# Fitting a nanobody to POP5

The target, POP5 from Hypocreales fungi, is a protein subunit of ribonucleases P and MRP. Its site poses a mixed chemical problem: helices present leucines and phenylalanines, while acidic and basic side chains lie close by. A binder must cover the greasy surface and also accommodate those charges.

Target sequence: MVRIKERYLLVNIVYPPEATSRASSKVPDLVVHRQPTIERLTPQALLKAIRTEAALLFGDYGAGALEGHLTVKYLSLATSTFILRCSRAHYQILWASLTFMDRVPVKDGRPCIFRVVRRSLI

Starting nanobody: QVQLQESGGGLVQAGGSLRLSCAASGTIHNIKMMGWYRQAPGKERELVAGINSRGDILYADSVKGRFTISRDNAKNTVYLQMNSLKPEDTAVYYCAVLQPSSGDYDDVALYWGQGTQVTVSS

The two are predicted to dock like this:
């Protein structure tokens, strides 16, 4: 049996600091600053946005490369965390697409960063 | 409309260096990415390097370790330092900006400069 090599990516949705008056005092040192995602982001919306970004950056090749093997294995809005599965061959297209996405991909989504924090082969 | 002006192309011998510059002017919205694409004769345009407003950077595998992208956010200017040039780097290099087509973020598009020729002789 031929094994298809795949990668799993753990991705955090990171929200940049907001200018607020309450942020005038001491910043907690290493306390976790993960904010929940209040937008109603679905796995389907996430996949569509990633494929759209790939098409913008790489044309039809990029969109086609992510088709069929890209799936959302886990999405938690409470922790702003999701897990993607993709083929090993197309990992770099996926990583580029996530790097240049800058908002939660819903109507009126907040500015954010999609930071890949862990990847593994299976 | 956003206008992009490239400079710095030319003829150089293999092993040499060139530095490309590109300034964006005109109608500028929230720029998601500035970058460089290249197109050799008979080939499709390919992404060489991209950088976002936070300094996150992507390189094509073929140029990693040889090319360096940087950005001056105040001047909306992106640079590509190209070292250890090879004949296969010969192409028209296009500056590109990824931004909304209007202030409402309805349509994000990739905008192009006119291109600058880079020729690497053996």
């Amino acid at each position: 049996m031929v094994r298809i090599k795949e990668r799993y990516l753990l991705v955090n949705i990171v929200y940049p600091p907001e200018a607020t008056s309450r942020a005038s005092s001491k910043v907690p040192d290493l306390v976790v600053h993960r904010q929940p995602t209040i937008e109603r982001l679905t796995p389907q919306a996430l996949l569509k946005a990633i494929r759209t970004e790939a098409a913008l950056l790489f044309g039809d090749y990029g969109a086609g490369a992510l088709e069929g093997h890209l799936t959302v294995k886990y999405l938690s809005l409470a922790t702003s965390t999701f897990i993607l599965r993709c083929s090993r061959a197309h990992y770099q297209i996926l990583w580029a697409s996530l790097t240049f996405m800058d908002r939660v991909p819903v109507k009126d989504g907040r500015p954010c960063i999609f930071r890949v924090v862990r990847r593994s082969l299976i | 409309q956003v206008q992009l002006q490239e400079s710095g192309g030319g003829l150089v011998q293999a092993g040499g260096s060139l530095r490309l510059s590109c300034a964006a002017s005109g109608t500028i919205h929230n720029i998601k990415m500035m970058g460089w694409y290249r197109q050799a004769p008979g080939k499709e345009r390919e992404l060489v390097a991209g950088i976002n407003s936070r300094g996150d950077i992507l390189y094509a595998d073929s140029v990693k370790g040889r090319f360096t992208i940087s950005r001056d956010n105040a001047k909306n200017t992106v640079y590509l330092q190209m070292n250890s040039l090879k004949p296969e780097d010969t192409a028209v290099y296009y500056c590109a900006v990824l931004q909304p087509s209007s202030g409402d973020y309805d349509d994000v598009a990739l905008y192009w400069g006119q291109g600058t020729q880079v020729t690497v002789s053996s």

Residues are numbered sequentially along each chain, not by an antibody scheme. All complexes here are computer models, so every binding outcome is a prediction.

Initially, the nanobody's M33, N52 and L58 gather around target F100, its framework residues Y37 and L47 meet target L57 and F58, and its K32 pairs with target E53. Substitutions are always in the nanobody. Each design is compared with the reference, the best design so far.

## Y105G

Y105, in CDR3, only grazes target R103. With glycine here, the design ranks worse. G105 makes no lasting contact, and the nanobody's K32 loses its salt bridge to target E53. Removing the ring and adding flexibility may unsettle the interface beyond the loop.

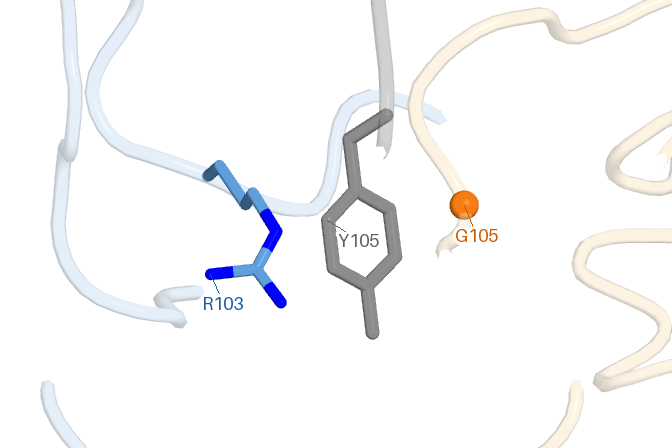
Y105G beside target R103, with the old side chain gray, the new residue orange and target residues blue. Each close-up shows one of several predicted models, with close polar atoms joined by dashes; the text goes by what most predictions agree on, which may be fewer bonds.

## N52D

N52, in CDR2, hydrogen-bonds to the backbone of target T99 and rests against target F100. Aspartate ranks worse, and its complex cannot be modeled with confidence. It keeps asparagine's shape but gives up a hydrogen-bond donor and adds a charge, probably a poor trade beside an aromatic ring.

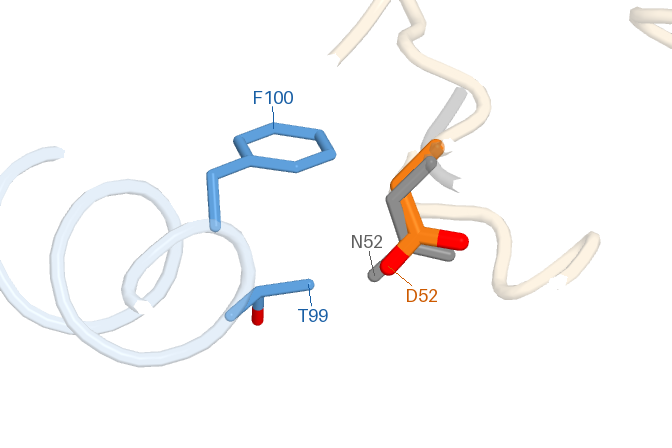
N52D with target T99 and F100.

## R54H

R54, also in CDR2, lies against target I113. The ranking is essentially unchanged with histidine, and the reference stays. H54 keeps that contact, although the nanobody's L58 loses touch with target F100. Arginine's charge seems dispensable here.

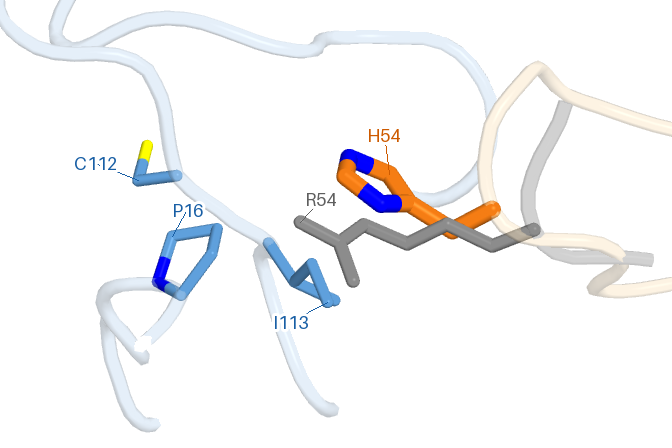
R54H with target P16, C112 and I113.

## K32D, R54Y, I57A and L58R

In CDR1, K32 pairs with target E53 and touches D102. In CDR2, R54 meets target I113, I57 brushes W95, and L58 covers W95, A96 and F100. Changed together, they rank far worse, with no reliable binding geometry. An acid facing acids and an arginine on a hydrophobic patch are both plausible causes, but neither is isolated.

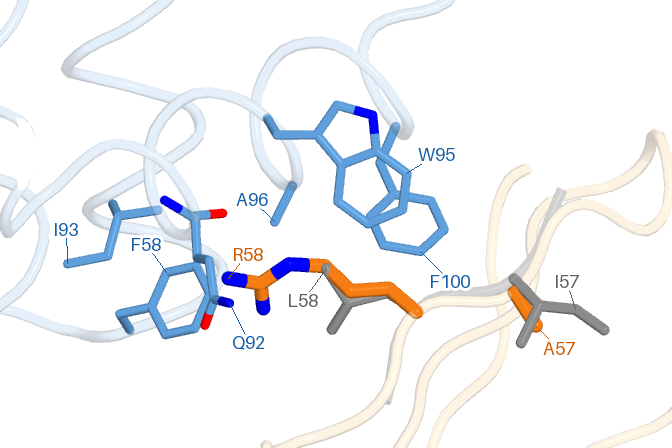
L58R and I57A overlaid on the reference pose, near target F58, W95, A96 and F100.

## G50S, N52F, L58Y and L98S

G50 lightly touches target F100, which N52 and L58 also contact, while L98 in CDR3 sits against target L56. This design also ranks far worse, and its placement is uncertain. Three larger residues may crowd F100 while serine weakens the contact with L56, though the effects cannot be separated.

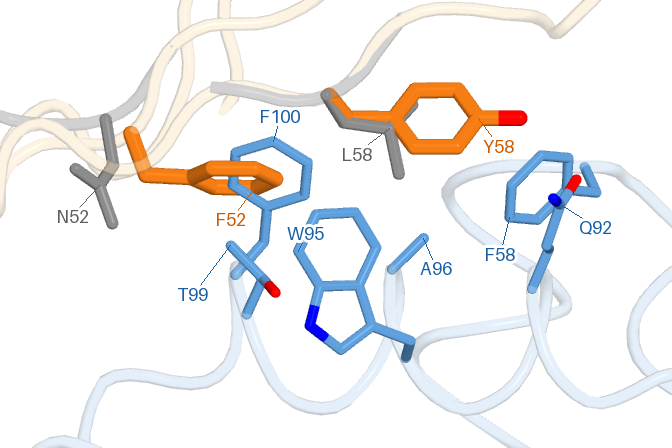
L58Y and N52F overlaid on the reference pose, near target W95, A96, T99 and F100.

## K32N

This substitution changes only the lysine that reaches target E53 and D102. The result ranks far worse and yields no trustworthy pose. Shorter and neutral, asparagine cannot form a salt bridge, suggesting that this acidic spot needs a long, positive side chain.

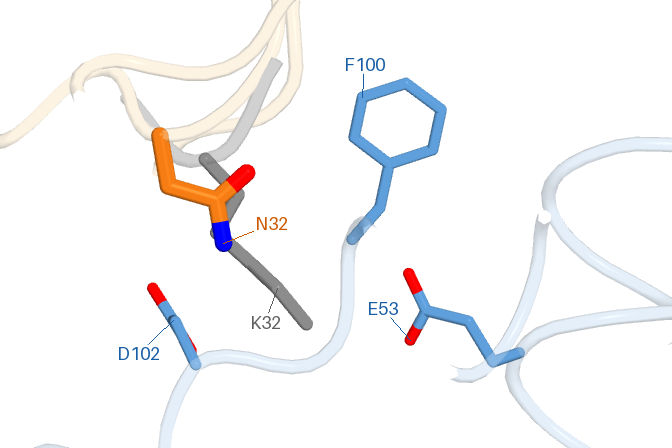
K32N overlaid on the reference pose, with target E53, F100 and D102.

## P100R

P100, in CDR3, has no persistent contact with the target. Arginine ranks better, and this design becomes the reference. R100 forms a salt bridge with target D102 and lies against target R103, despite their like charges. The nanobody's K32 also gains a hydrogen bond to the backbone of target F100, and its Y105 settles against target P105. The new ion pair probably outweighs the repulsion.

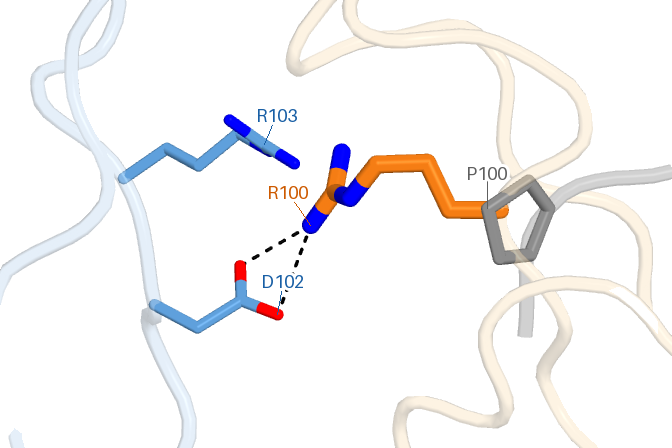
P100R with target D102 and R103.

## R100S

Serine replaces the arginine that now engages target D102 and R103. The design ranks far worse. S100 holds no target residue, and the interface shifts: the nanobody's S53 picks up target D102, but its K32 loses its bonds to target E53 and F100. R100 may therefore help hold the wider arrangement in place.

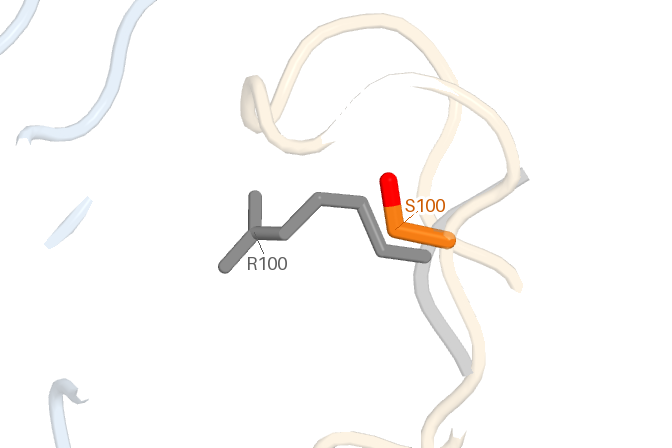
R100S, with the old binder overlaid on the new pose and no target residue near enough to draw.

## R100I

Isoleucine takes the place of the same arginine, the partner of target D102. It ranks worse. I100 finds no stable contact, and the nanobody's Y37, L47 and N52 each slip to a neighboring target residue. Hydrophobic bulk apparently cannot replace reach and charge.

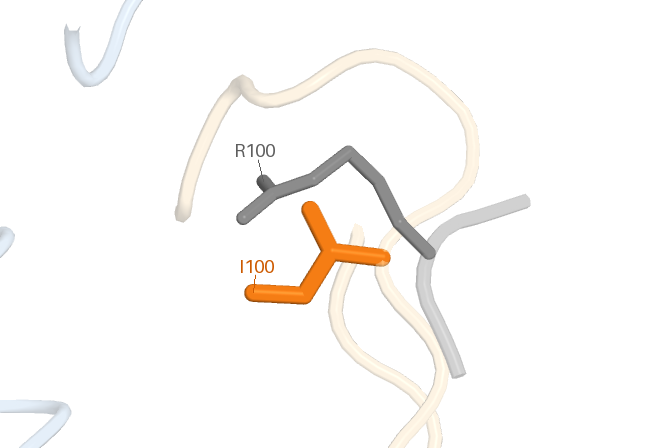
R100I, with the old binder overlaid on the new pose and no target residue within drawing range.

## R100E

Glutamate reverses the charge that faces target D102 and R103. This ranks far worse, with no dependable model of the complex. Although glutamate could in principle pair with target R103, the series suggests that D102 sets the charge preference.

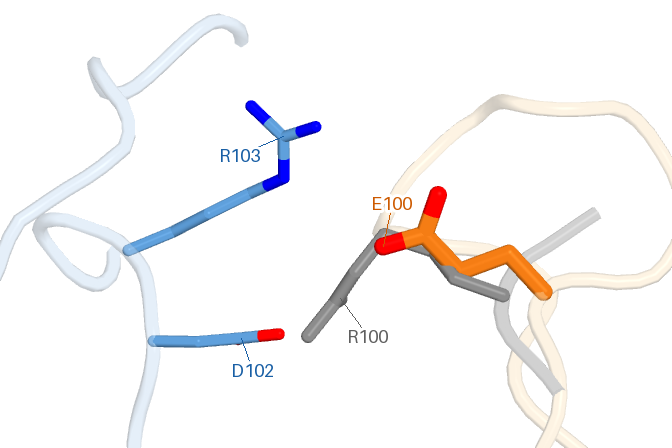
R100E overlaid on the reference pose, with target D102 and R103.

## N30G, D104Y, Y105W and V108Y

N30 in CDR1 skims target R103. In CDR3, D104 skims target K107, Y105 lies against target R103 and P105, and V108 has no consistent partner in this reference. The combination ranks worse. W105 meets target P105, V106 and K107, but G30 and Y104 hold nothing, and Y108 only brushes target L56, D102 and R103. These contacts do not explain the decline.

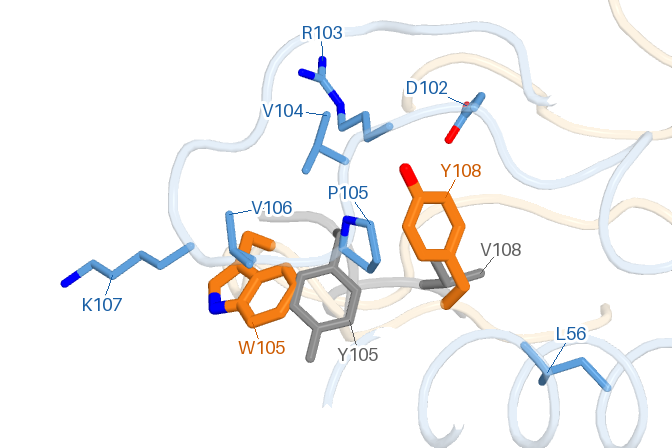
Y105W and V108Y with target L56 and the loop from D102 to K107.

## Y105W

Here Y105, resting on target R103 and P105, is the only residue changed. Tryptophan alone ranks better and is carried forward. Its larger ring spans target A49 and T52 on the helix and P105 and V106 on the loop, plausibly burying more surface. The nanobody's G103 gains a backbone hydrogen bond to target R103, though its N52 loses the bond to T99 and its D104 nears the like-charged target D108. The previous design's decline thus seems to stem from the accompanying substitutions.

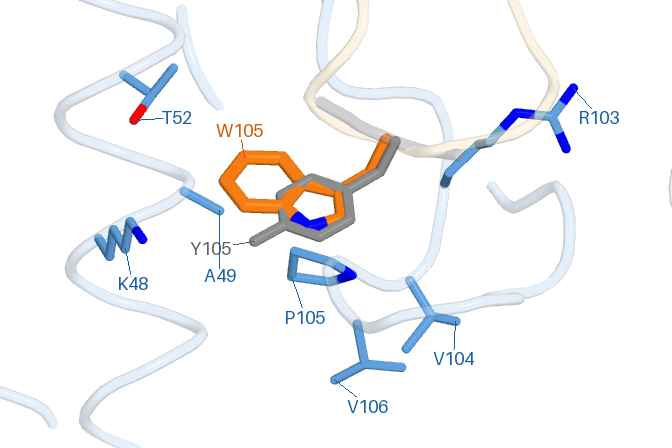
Y105W with target A49, T52, P105 and V106.

## K32R, G103R, V108N and L110K

K32 now bridges target E53 and D102 and bonds to the F100 backbone. In CDR3, G103 makes its backbone bond to target R103, while V108 and L110 lack steady partners. Ranking better, this design becomes the reference with all four substitutions.

R32 retains lysine's bonds and also nestles against target D102. N108 touches target L56, and K110 hydrogen-bonds to that leucine's backbone. The nanobody's R103 makes only glancing contact with target R103. The added contacts may explain the gain, but no single substitution can be credited.

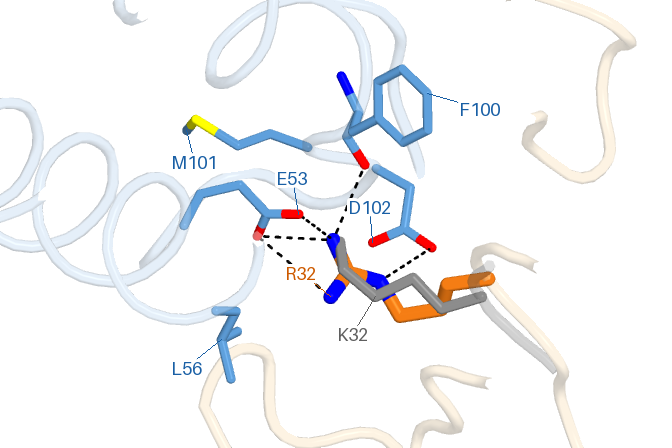
K32R with target E53, L56, F100 and D102.

## R103I

The nanobody's R103 sits at the fringe of target R103. Isoleucine ranks about level, so arginine stays. I103 restores the backbone hydrogen bond to that residue, and the side chain here appears to matter little.

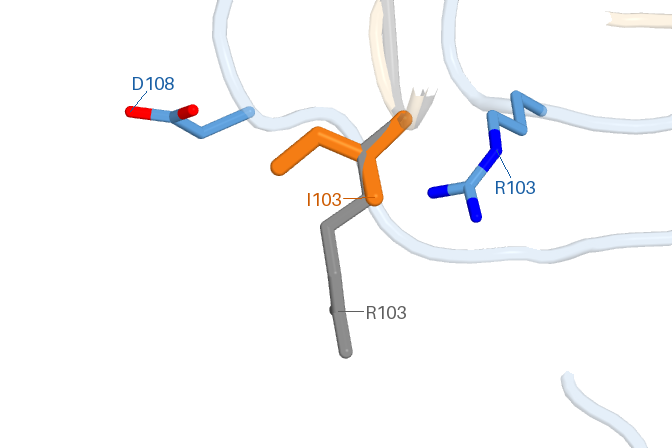
The nanobody's R103I with target R103 and D108.

## R32H, R54M, L58M and L98V

R32 pairs with target E53 and D102, and R54 contacts target T99 and I113. L58 covers target F58, A96 and F100, while L98 meets L56. The design ranks worse, leaving the reference in place. H32 offers both acids hydrogen bonds instead of salt bridges. M54 moves to target P16 and D102, M58 loses F58, and V98 keeps L56. Losing the charge at position 32 is a likely contributor, consistent with K32N, though it is not isolated here.

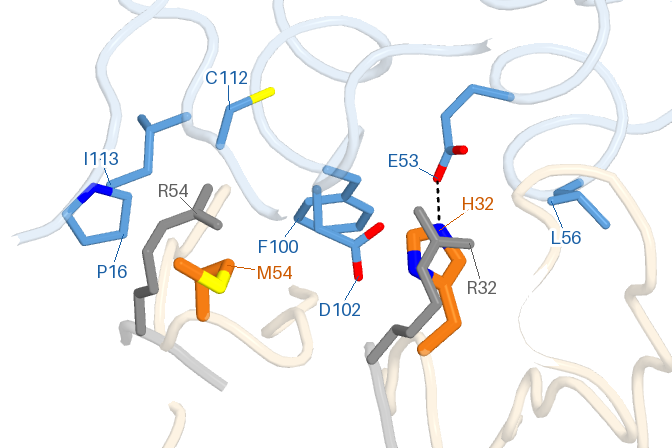
R32H and R54M with target P16, E53, D102 and I113.

## The resulting nanobody

The best design carries K32R, P100R, G103R, Y105W, V108N and L110K. It ranks far better than the start in predicted binding, and its interface is modeled with confidence.

Final sequence: QVQLQESGGGLVQAGGSLRLSCAASGTIHNIRMMGWYRQAPGKERELVAGINSRGDILYADSVKGRFTISRDNAKNTVYLQMNSLKPEDTAVYYCAVLQRSSRDWDDNAKYWGQGTQVTVSS

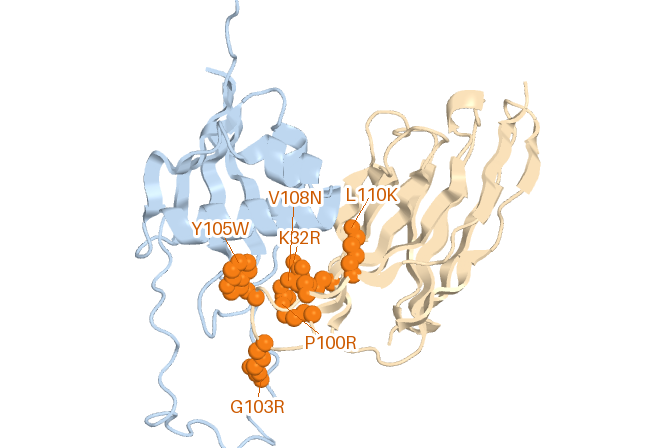
The final complex, with the target pale blue, the nanobody pale orange and side chains that differ from the start as orange spheres.

## What this target wants

The predictions favor long, positive side chains facing target E53 and D102: lysine or arginine at nanobody position 32, and arginine at 100. They also favor a large aromatic at 105, with tryptophan linking the target's helix and loop.

The nanobody's M33, Y37, L47, L58 and L98 cover the hydrophobic patch formed by target L56, L57, F58 and F100, although none is tested alone. Neutral asparagine suits position 52, while 54 and 103 each tolerate an alternative.

The models argue against acidic or short neutral residues at 32 and 100, aspartate at 52 and glycine at 105. More tentatively, they disfavor crowding or charging the residues around target F100.